The target is the DNA gyrase inhibitor GyrI from Paraburkholderia.

Target sequence: MSNLGDHIETRTIQTMLAHTDAAAAYTKRFEAVLAYIDANLEGDLSVDALSRIANFSMFHFHRQFVAYVDVPVARYVQLMRLRRAGRRLAPQASCPVLDAALEHCGSLGLVNESARKFIDWRIQSGQSPVASSRTFGIPHGNPDTVPADEFRFDICGEIDEPVAPNLYGVRELVMPGGRCAVVRHTGLTDHIGETMYPVYRDWLPSSGEELRDHPLFFHYLSVYPETPLDQWQTDIYIPLV

Starting minibinder: MREMTEEERKEYIQKALRRIRELLRRRKEGDNSITMLMELMQLAMYVMAMGSPEEREEMARLFKEYES

A model of the two together, with the target as the first chain:
């Protein structure tokens, strides 16, 4: 083994160590930023505040954050806030619920007919009074892959007795009991994905939980008494093993 | 539980009908969001449960108007 080989290897190692030190300093700056975000989720997390922590200009901070974390800082903060909310989810045991259900299948024009049939059934039968019986919704299929005109949705009302024979298309079903992750959505249902998707994307993978083979379901809490639309509340039940 | 006045009921129904019209317009313009359809269902059930016969007919006309 020649001494020349040792010289070349030594210089290469020194160059690599210099790159390692710069990478460690870069990493340390961003670890400090990420730690600050985690510790201050309810506080001022503006780019101005965070760039000061990282000792970058605001322009360079934004670019470097995306390079380090692989998402824009505003989105990262949003995801961390949602993850924190998801960590407060305690799996709950739920009781089985006997329901009267009307399946909606198809498009826009059938929504009014489905709503009319179900509410007319509720009024005519008296088996699931709106004022005293819970109302649920069960979406079927993956919303990312099912065309809107093939989407299926059960409109459900809690009952104490089996569904009587009828011409409305209302049938009996049982929502199984068991452990569920439960999260509350406040506001317009069109925005429910903002509450629902972080549970699946962020909470579930880190939770140690496994999904049961049953669709998620909604409990509509604000159907009675009258509640402003932007204050409607819906509990999302995600069945777990 | 406070009983709603007839004026409050009408106001809330009219807000629901305006929201239904907005969602139907978005659907006609190509928005195929599943959450929008779920909101339409919830609003439609609300109007059917709390609306007068005239208000339910108004909703039916809205759905027919955008049915193309």
């Amino acid at each position: 083994m020649s001494n020349l080989g040792d010289h070349i290897e030594t210089r290469t190692i020194q160059t690599m160590l210099a790159h390692t030190d710069a990478a460690a300093a870069y990493t340390k700056r961003f670890e400090a930023v990420l730690a600050y975000i985690d510790a201050n989720l309810e506080g001022d997390l503006s780019v101005d505040a965070l760039s000061r922590i990282a000792n970058f200009s605001m322009f360079h901070f934004h670019r470097q954050f995306v390079a380090y974390v692989d998402v824009p800082v505003a989105r990262y903060v949003q995801l961390m806030r949602l993850r924190r909310a998801g960590r407060r989810l305690a799996p709950q045991a739920s009781c089985p619920v006997l329901d009267a259900a009307l399946e909606h299948c198809g498009s826009l024009g059938l929504v009014n007919e489905s709503a009319r049939k179900f509410i007319d059934w509720r009024i005519q039968s008296g088996q699931s009074p709106v004022a005293s019986s819970r109302t649920f919704g069960i979406p079927h299929g993956n919303p990312d892959t099912v065309p809107a005109d093939e989407f299926r949705f059960d409109i459900c009302g809690e009952i104490d007795e089996p569904v009587a024979p009828n011409l409305y298309g209302v049938r009996e079903l049982v929502m199984p009991g068991g452990r569920c992750a439960v999260v509350r959505h406040t506001g317009l249902t069109d925005h429910i994905g903002e509450t629902m998707y972080p549970v699946y994307r962020d909470w579930l993978p880190s939770s140690g939980e496994e999904l049961r083979d049953h669709p998620l379901f909604f409990h509509y809490l604000s159907v009675y008494p009258e509640t402003p639309l932007d204050q409607w509340q819906t509990d999302i039940y995600i069945p777990l093993v | 539980m406070r009983e709603m006045t007839e004026e409050e009921r009408k106001e809330y129904i009219q807000k629901a009908l305006r929201r239904i019209r907005e969602l139907l317009r978005r659907r006609k313009e190509g928005d195929n969001s599943i959450t929008m359809l779920m909101e339409l269902m919830q609003l439609a059930m609300y109007v059917m449960a709390m609306g007068s016969p005239e208000e339910r007919e108004e909703m039916a006309r809205l759905f027919k108007e955008y049915e193309s």

All structures and binding effects described here are computed by a model rather than measured.

The first variant is F63G, in binder helix 3, where the phenylalanine rests on target V111 and N112. It scores below the starting design, which remains the parent. Glycine only grazes N112, so the likely cost is lost cover over V111, perhaps with a less stable helix.

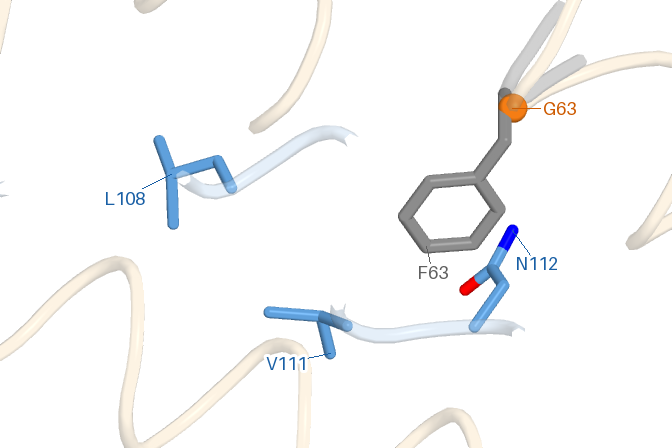
F63G beside target L108, V111 and N112, with the old side chain gray, the new one orange and the target blue. Dashes in these pictures mark polar contacts in a single prediction; the description keeps to bonds found in a majority of the models.

M36Y/A44R changes helix 2, where M36 hydrogen-bonds through its backbone to target D190 and A44 lightly touches target V111 and A115. Predicted affinity decreases sharply, and no reliable pose emerges. A long, charged arginine may not fit against that nonpolar surface, though the tyrosine could also contribute.

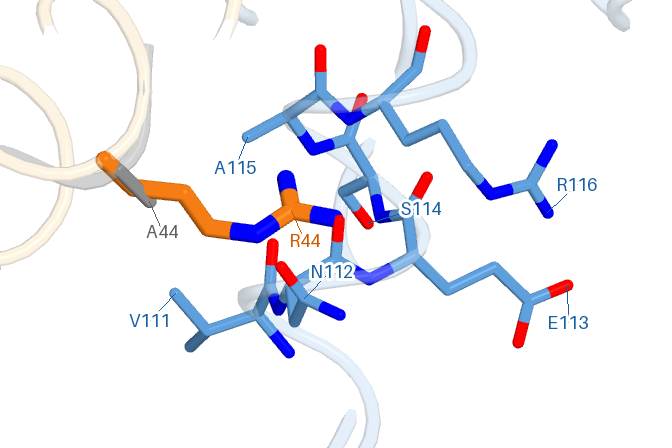
A44R overlaid on the parent's pose, near target V111, N112 and A115.

M45I replaces a helix 2 methionine lying against target A115, I119 and I155. The mutation is predicted to be tolerated but is not kept. Isoleucine reaches the same residues, suggesting that this patch accepts another hydrophobic shape.

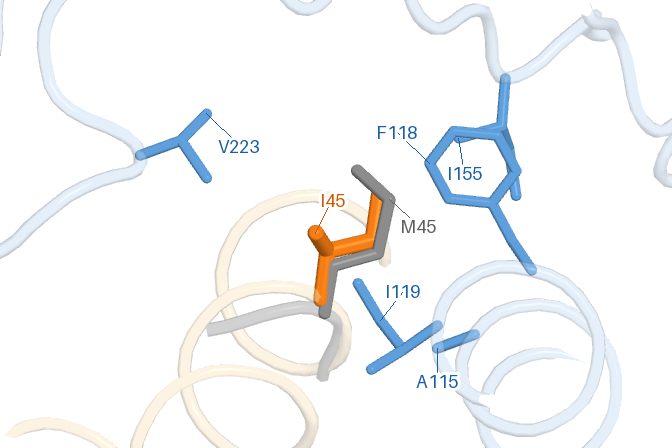
M45I with target A115, I119 and I155.

In the binder's N-terminal loop, M4Y alters a residue that only brushes target E226. The variant scores level with the parent. Tyrosine lies more fully against E226, but this peripheral contact apparently adds little.

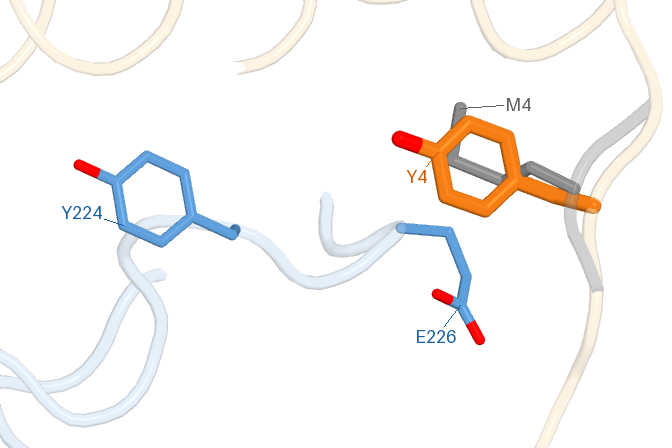
M4Y with target Y224 and E226.

I34N/M50Y changes both ends of helix 2. I34 sits against target P143, A148 and F151, while M50 has no consistent partner. Predicted affinity increases, and this variant becomes the parent. N34 hydrogen-bonds to the target backbone at P143 and V146 while still touching F151, and Y50 reaches target V130 and P225. An amide suits exposed loop backbone and a ring suits proline, so either mutation could be responsible.

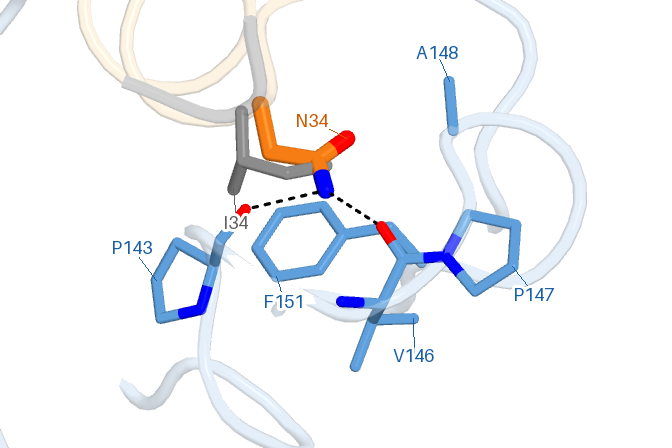
I34N with target P143, V146, A148 and F151.

A60G/F63W returns to helix 3, where A60 skims target N112 and F63 covers V111 and N112. The pair is predicted to be neutral. Tryptophan keeps that cover, adds target G109 and hydrogen-bonds to the backbone of target L108. Any benefit may be offset by the flexible glycine or by binder L37 losing contact with target G106.

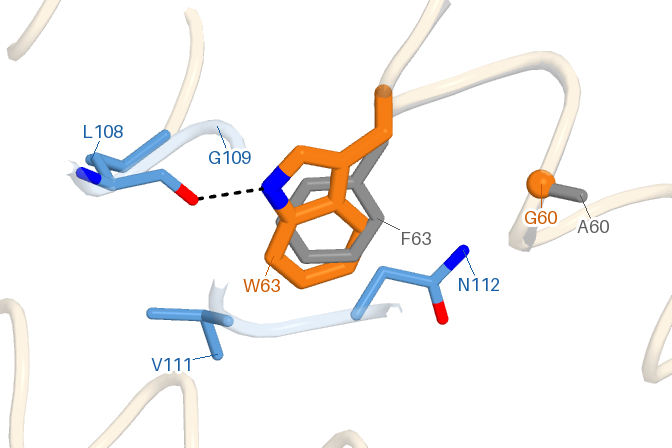
A60G/F63W with target L108, G109, V111 and N112.

T35G/Y46W alters two polar contacts on helix 2. T35 hydrogen-bonds to target D190, and Y46 lies against target P225 and W232, bonding to the P225 backbone. Predicted affinity is essentially unchanged. G35 hardly reaches D190, and W46 rests on target Y224 and P225. Binder Y12 picks up a bond to the P225 backbone, which may compensate.

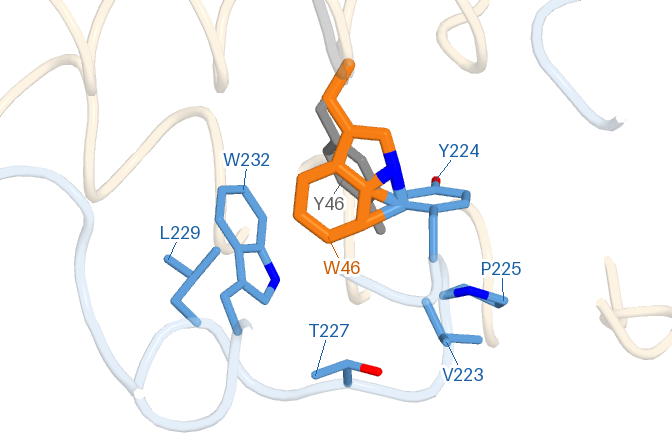
Y46W with target Y224, P225 and W232.

Y12A shortens a helix 1 residue that contacts target P225, E226 and P228 and hydrogen-bonds to the E226 backbone. The variant scores about the same as the parent. Alanine retains only P225, so the ring's other contacts appear dispensable.

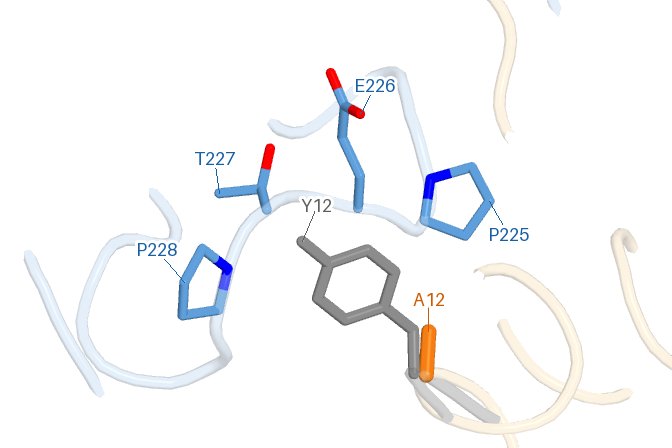
Y12A with target P225, E226 and P228.

Next is A44L/M45L, with A44 just touching target V111 and A115, and M45 set against A115, I119 and I155. This variant is expected to be a weaker binder and is dropped. L45 keeps the methionine's partners and L44 presses on V111 and A115, but binder F63 loses V111 and binder A49 loses I119. Bulk at 44 may displace neighbors, although L45 cannot be excluded as a cause.

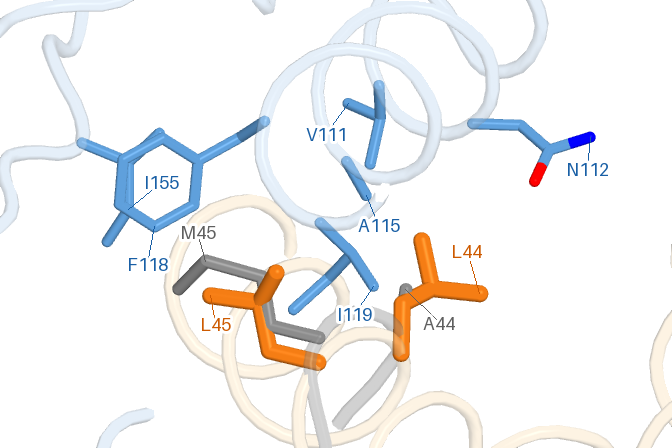
A44L/M45L with target V111, A115, I119 and I155.

A44F changes only that alanine, with its light touch on target V111 and A115. It is predicted to be damaging. The ring contacts V111, N112 and A115, while binder M48 loses A115 and F63 again loses V111. A large residue here seems to gain contacts at its neighbors' expense.

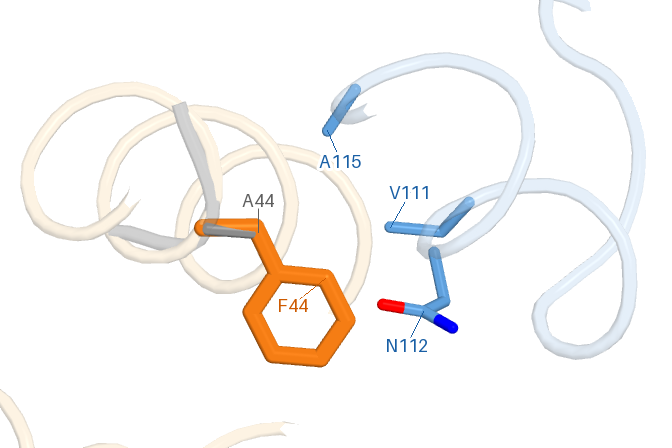
A44F with target V111, N112 and A115.

In E39M/Y50N, the helix 2 glutamate lies along target L188, T189 and D190, bonding to the D190 backbone but sitting near its like charge. Y50 touches target V130 and P225. The variant scores on a par with the parent. M39 removes the repulsion and adds target W232, but hydrogen bonds to D190 are lost and N50 keeps only P225. Gains and losses may cancel.

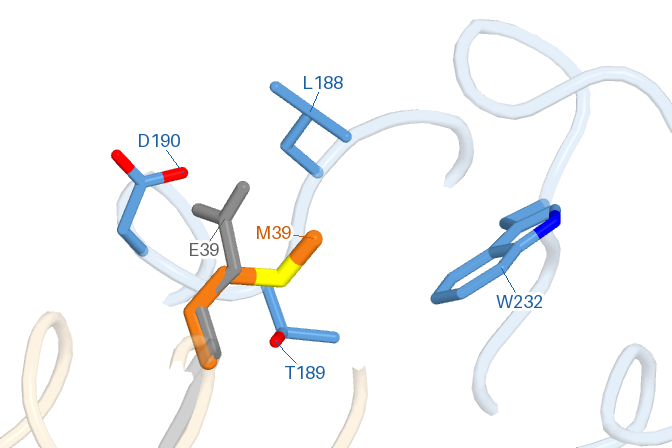
E39M with target L188, T189, D190 and W232.

R19G/M45E replaces a helix 1 arginine resting on target L229 and the methionine against target A115, I119 and I155. The variant scores far below the parent, and the model cannot place it with confidence. Burying a carboxylate in that hydrophobic patch is the likely problem, though glycine may also destabilize helix 1.

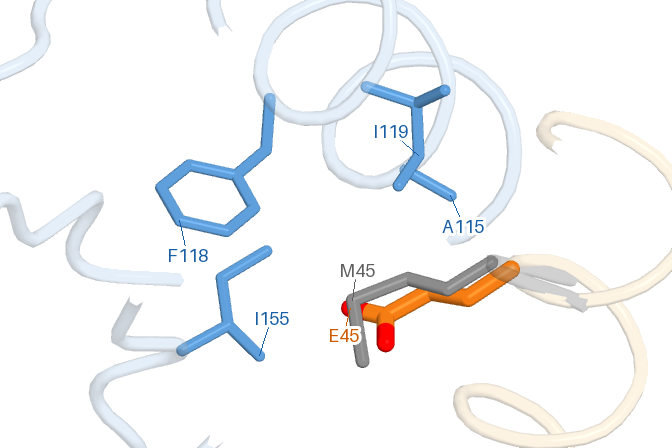
M45E overlaid on the parent's pose, near target A115, F118, I119 and I155.

T35A removes the hydroxyl from a residue that hydrogen-bonds to both the side chain and backbone of target D190. The change is predicted to be tolerated. Alanine still touches D190 without those bonds, which may be worth little because water competes for the same groups.

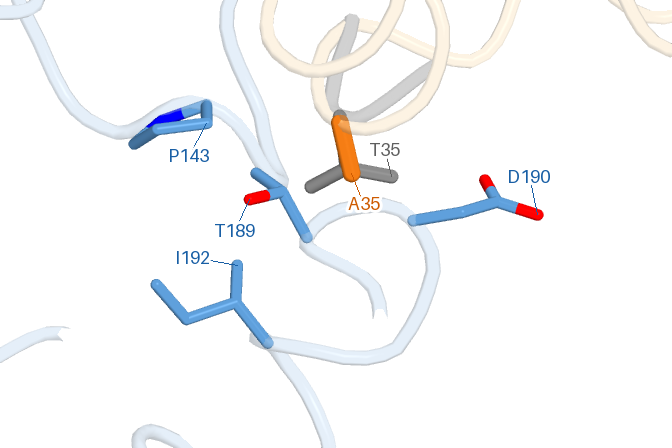
T35A with target T189 and D190.

R19L/L43A changes two binder residues that touch target L229, with L43 also meeting target W232. Predicted affinity holds steady. L19 spans target L188 and L229, while A43 scarcely reaches L229 and some hydrogen bonds to target D190 disappear. Added hydrophobic contact from helix 1 may replace what helix 2 gives up.

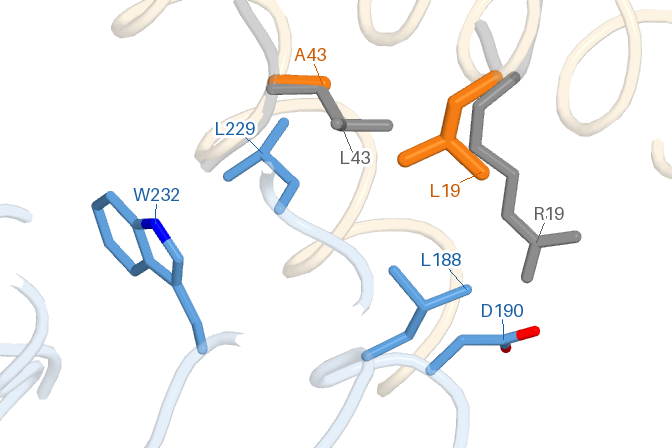
R19L/L43A with target L188, D190, L229 and W232.

R27Y swaps a helix 1 arginine that leans on target L108. The variant scores alongside the parent. Tyrosine also leans on L108, while binder L24 loses that contact, so the ring appears to redistribute the packing.

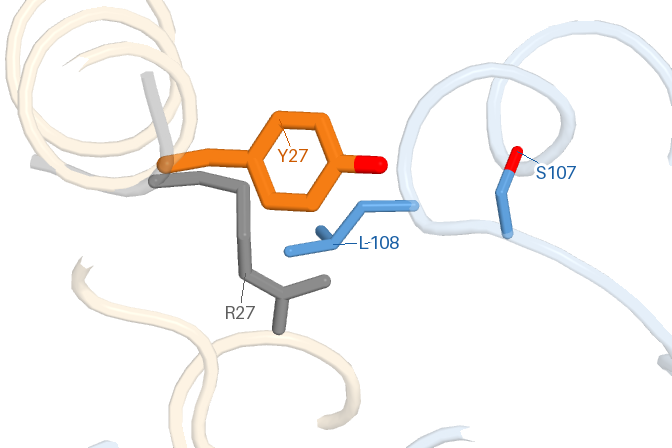
R27Y with target S107 and L108.

M59S shortens a helix 3 methionine that only grazes target N112. It is predicted to be advantageous and becomes the parent. Serine hydrogen-bonds to N112, binder R56 gains a salt bridge with target D120, and binder M41 reaches target F153. A small hydroxyl suits the asparagine amide and may let helix 3 settle more favorably.

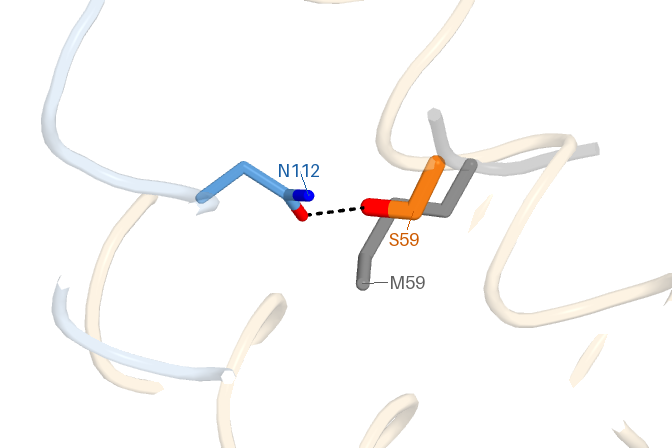
M59S with target N112.

L37V trims a helix 2 leucine nestled among target H104, G106, V111 and F151. Predicted affinity shows no clear change. Valine barely reaches H104 and V111, while binder F63 gains target L108. The contacts do not readily explain why so much packing can be spared.

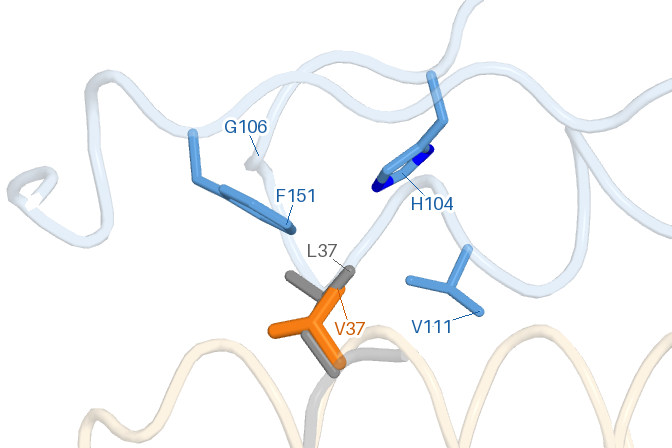
L37V with target H104, G106, V111 and F151.

In R2Y/Y46L, the N-terminal arginine forms a salt bridge with target E226, and Y46 contacts target V223, P225 and W232, bonding to the P225 backbone. The pair is predicted to be tolerated, with no gain. Y2 still touches E226, L46 meets target Y224, and binder M4 and Y12 also pick up Y224. This target loop seems to accept several arrangements.

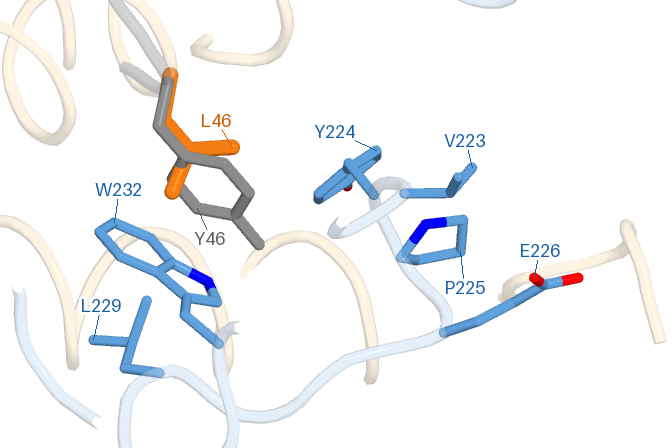
Y46L with target V223, Y224, P225 and W232.

The best design carries I34N/M50Y/M59S. It scores far above the start and has a confidently predicted interface.

Final minibinder: MREMTEEERKEYIQKALRRIRELLRRRKEGDNSNTMLMELMQLAMYVMAYGSPEEREESARLFKEYES

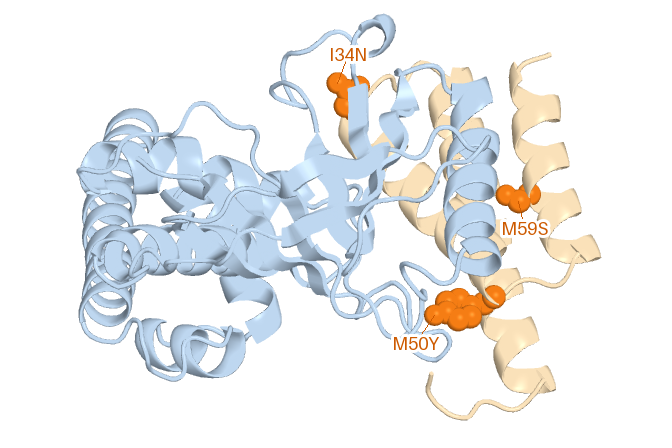
The final complex, with the target pale blue, the binder pale orange and side chains that differ from the start as orange spheres.

Against GyrI, the predictions favor a hydrophobic face on binder helix 2. M45, or isoleucine, covers target A115, I119 and I155. M38 meets target F151, F153 and F218, M41 meets target V111, A115 and I155, and Q42 hydrogen-bonds to target T189, though these positions were never varied. Binder position 44 does best as a small alanine, and position 63 favors an aromatic ring over target V111 and N112.

Around this core, the predictions favor serine at binder position 59 facing target N112. They also favor N34 against the backbone of target P143 and V146 together with Y50 near target V130 and P225, a benefit seen only for the pair. Individual contacts with target D190 and the Y224–L229 loop appear more interchangeable. The changes to avoid are bulk at 44, glycine at 63 and, judging from paired mutations, charge at 44 or 45.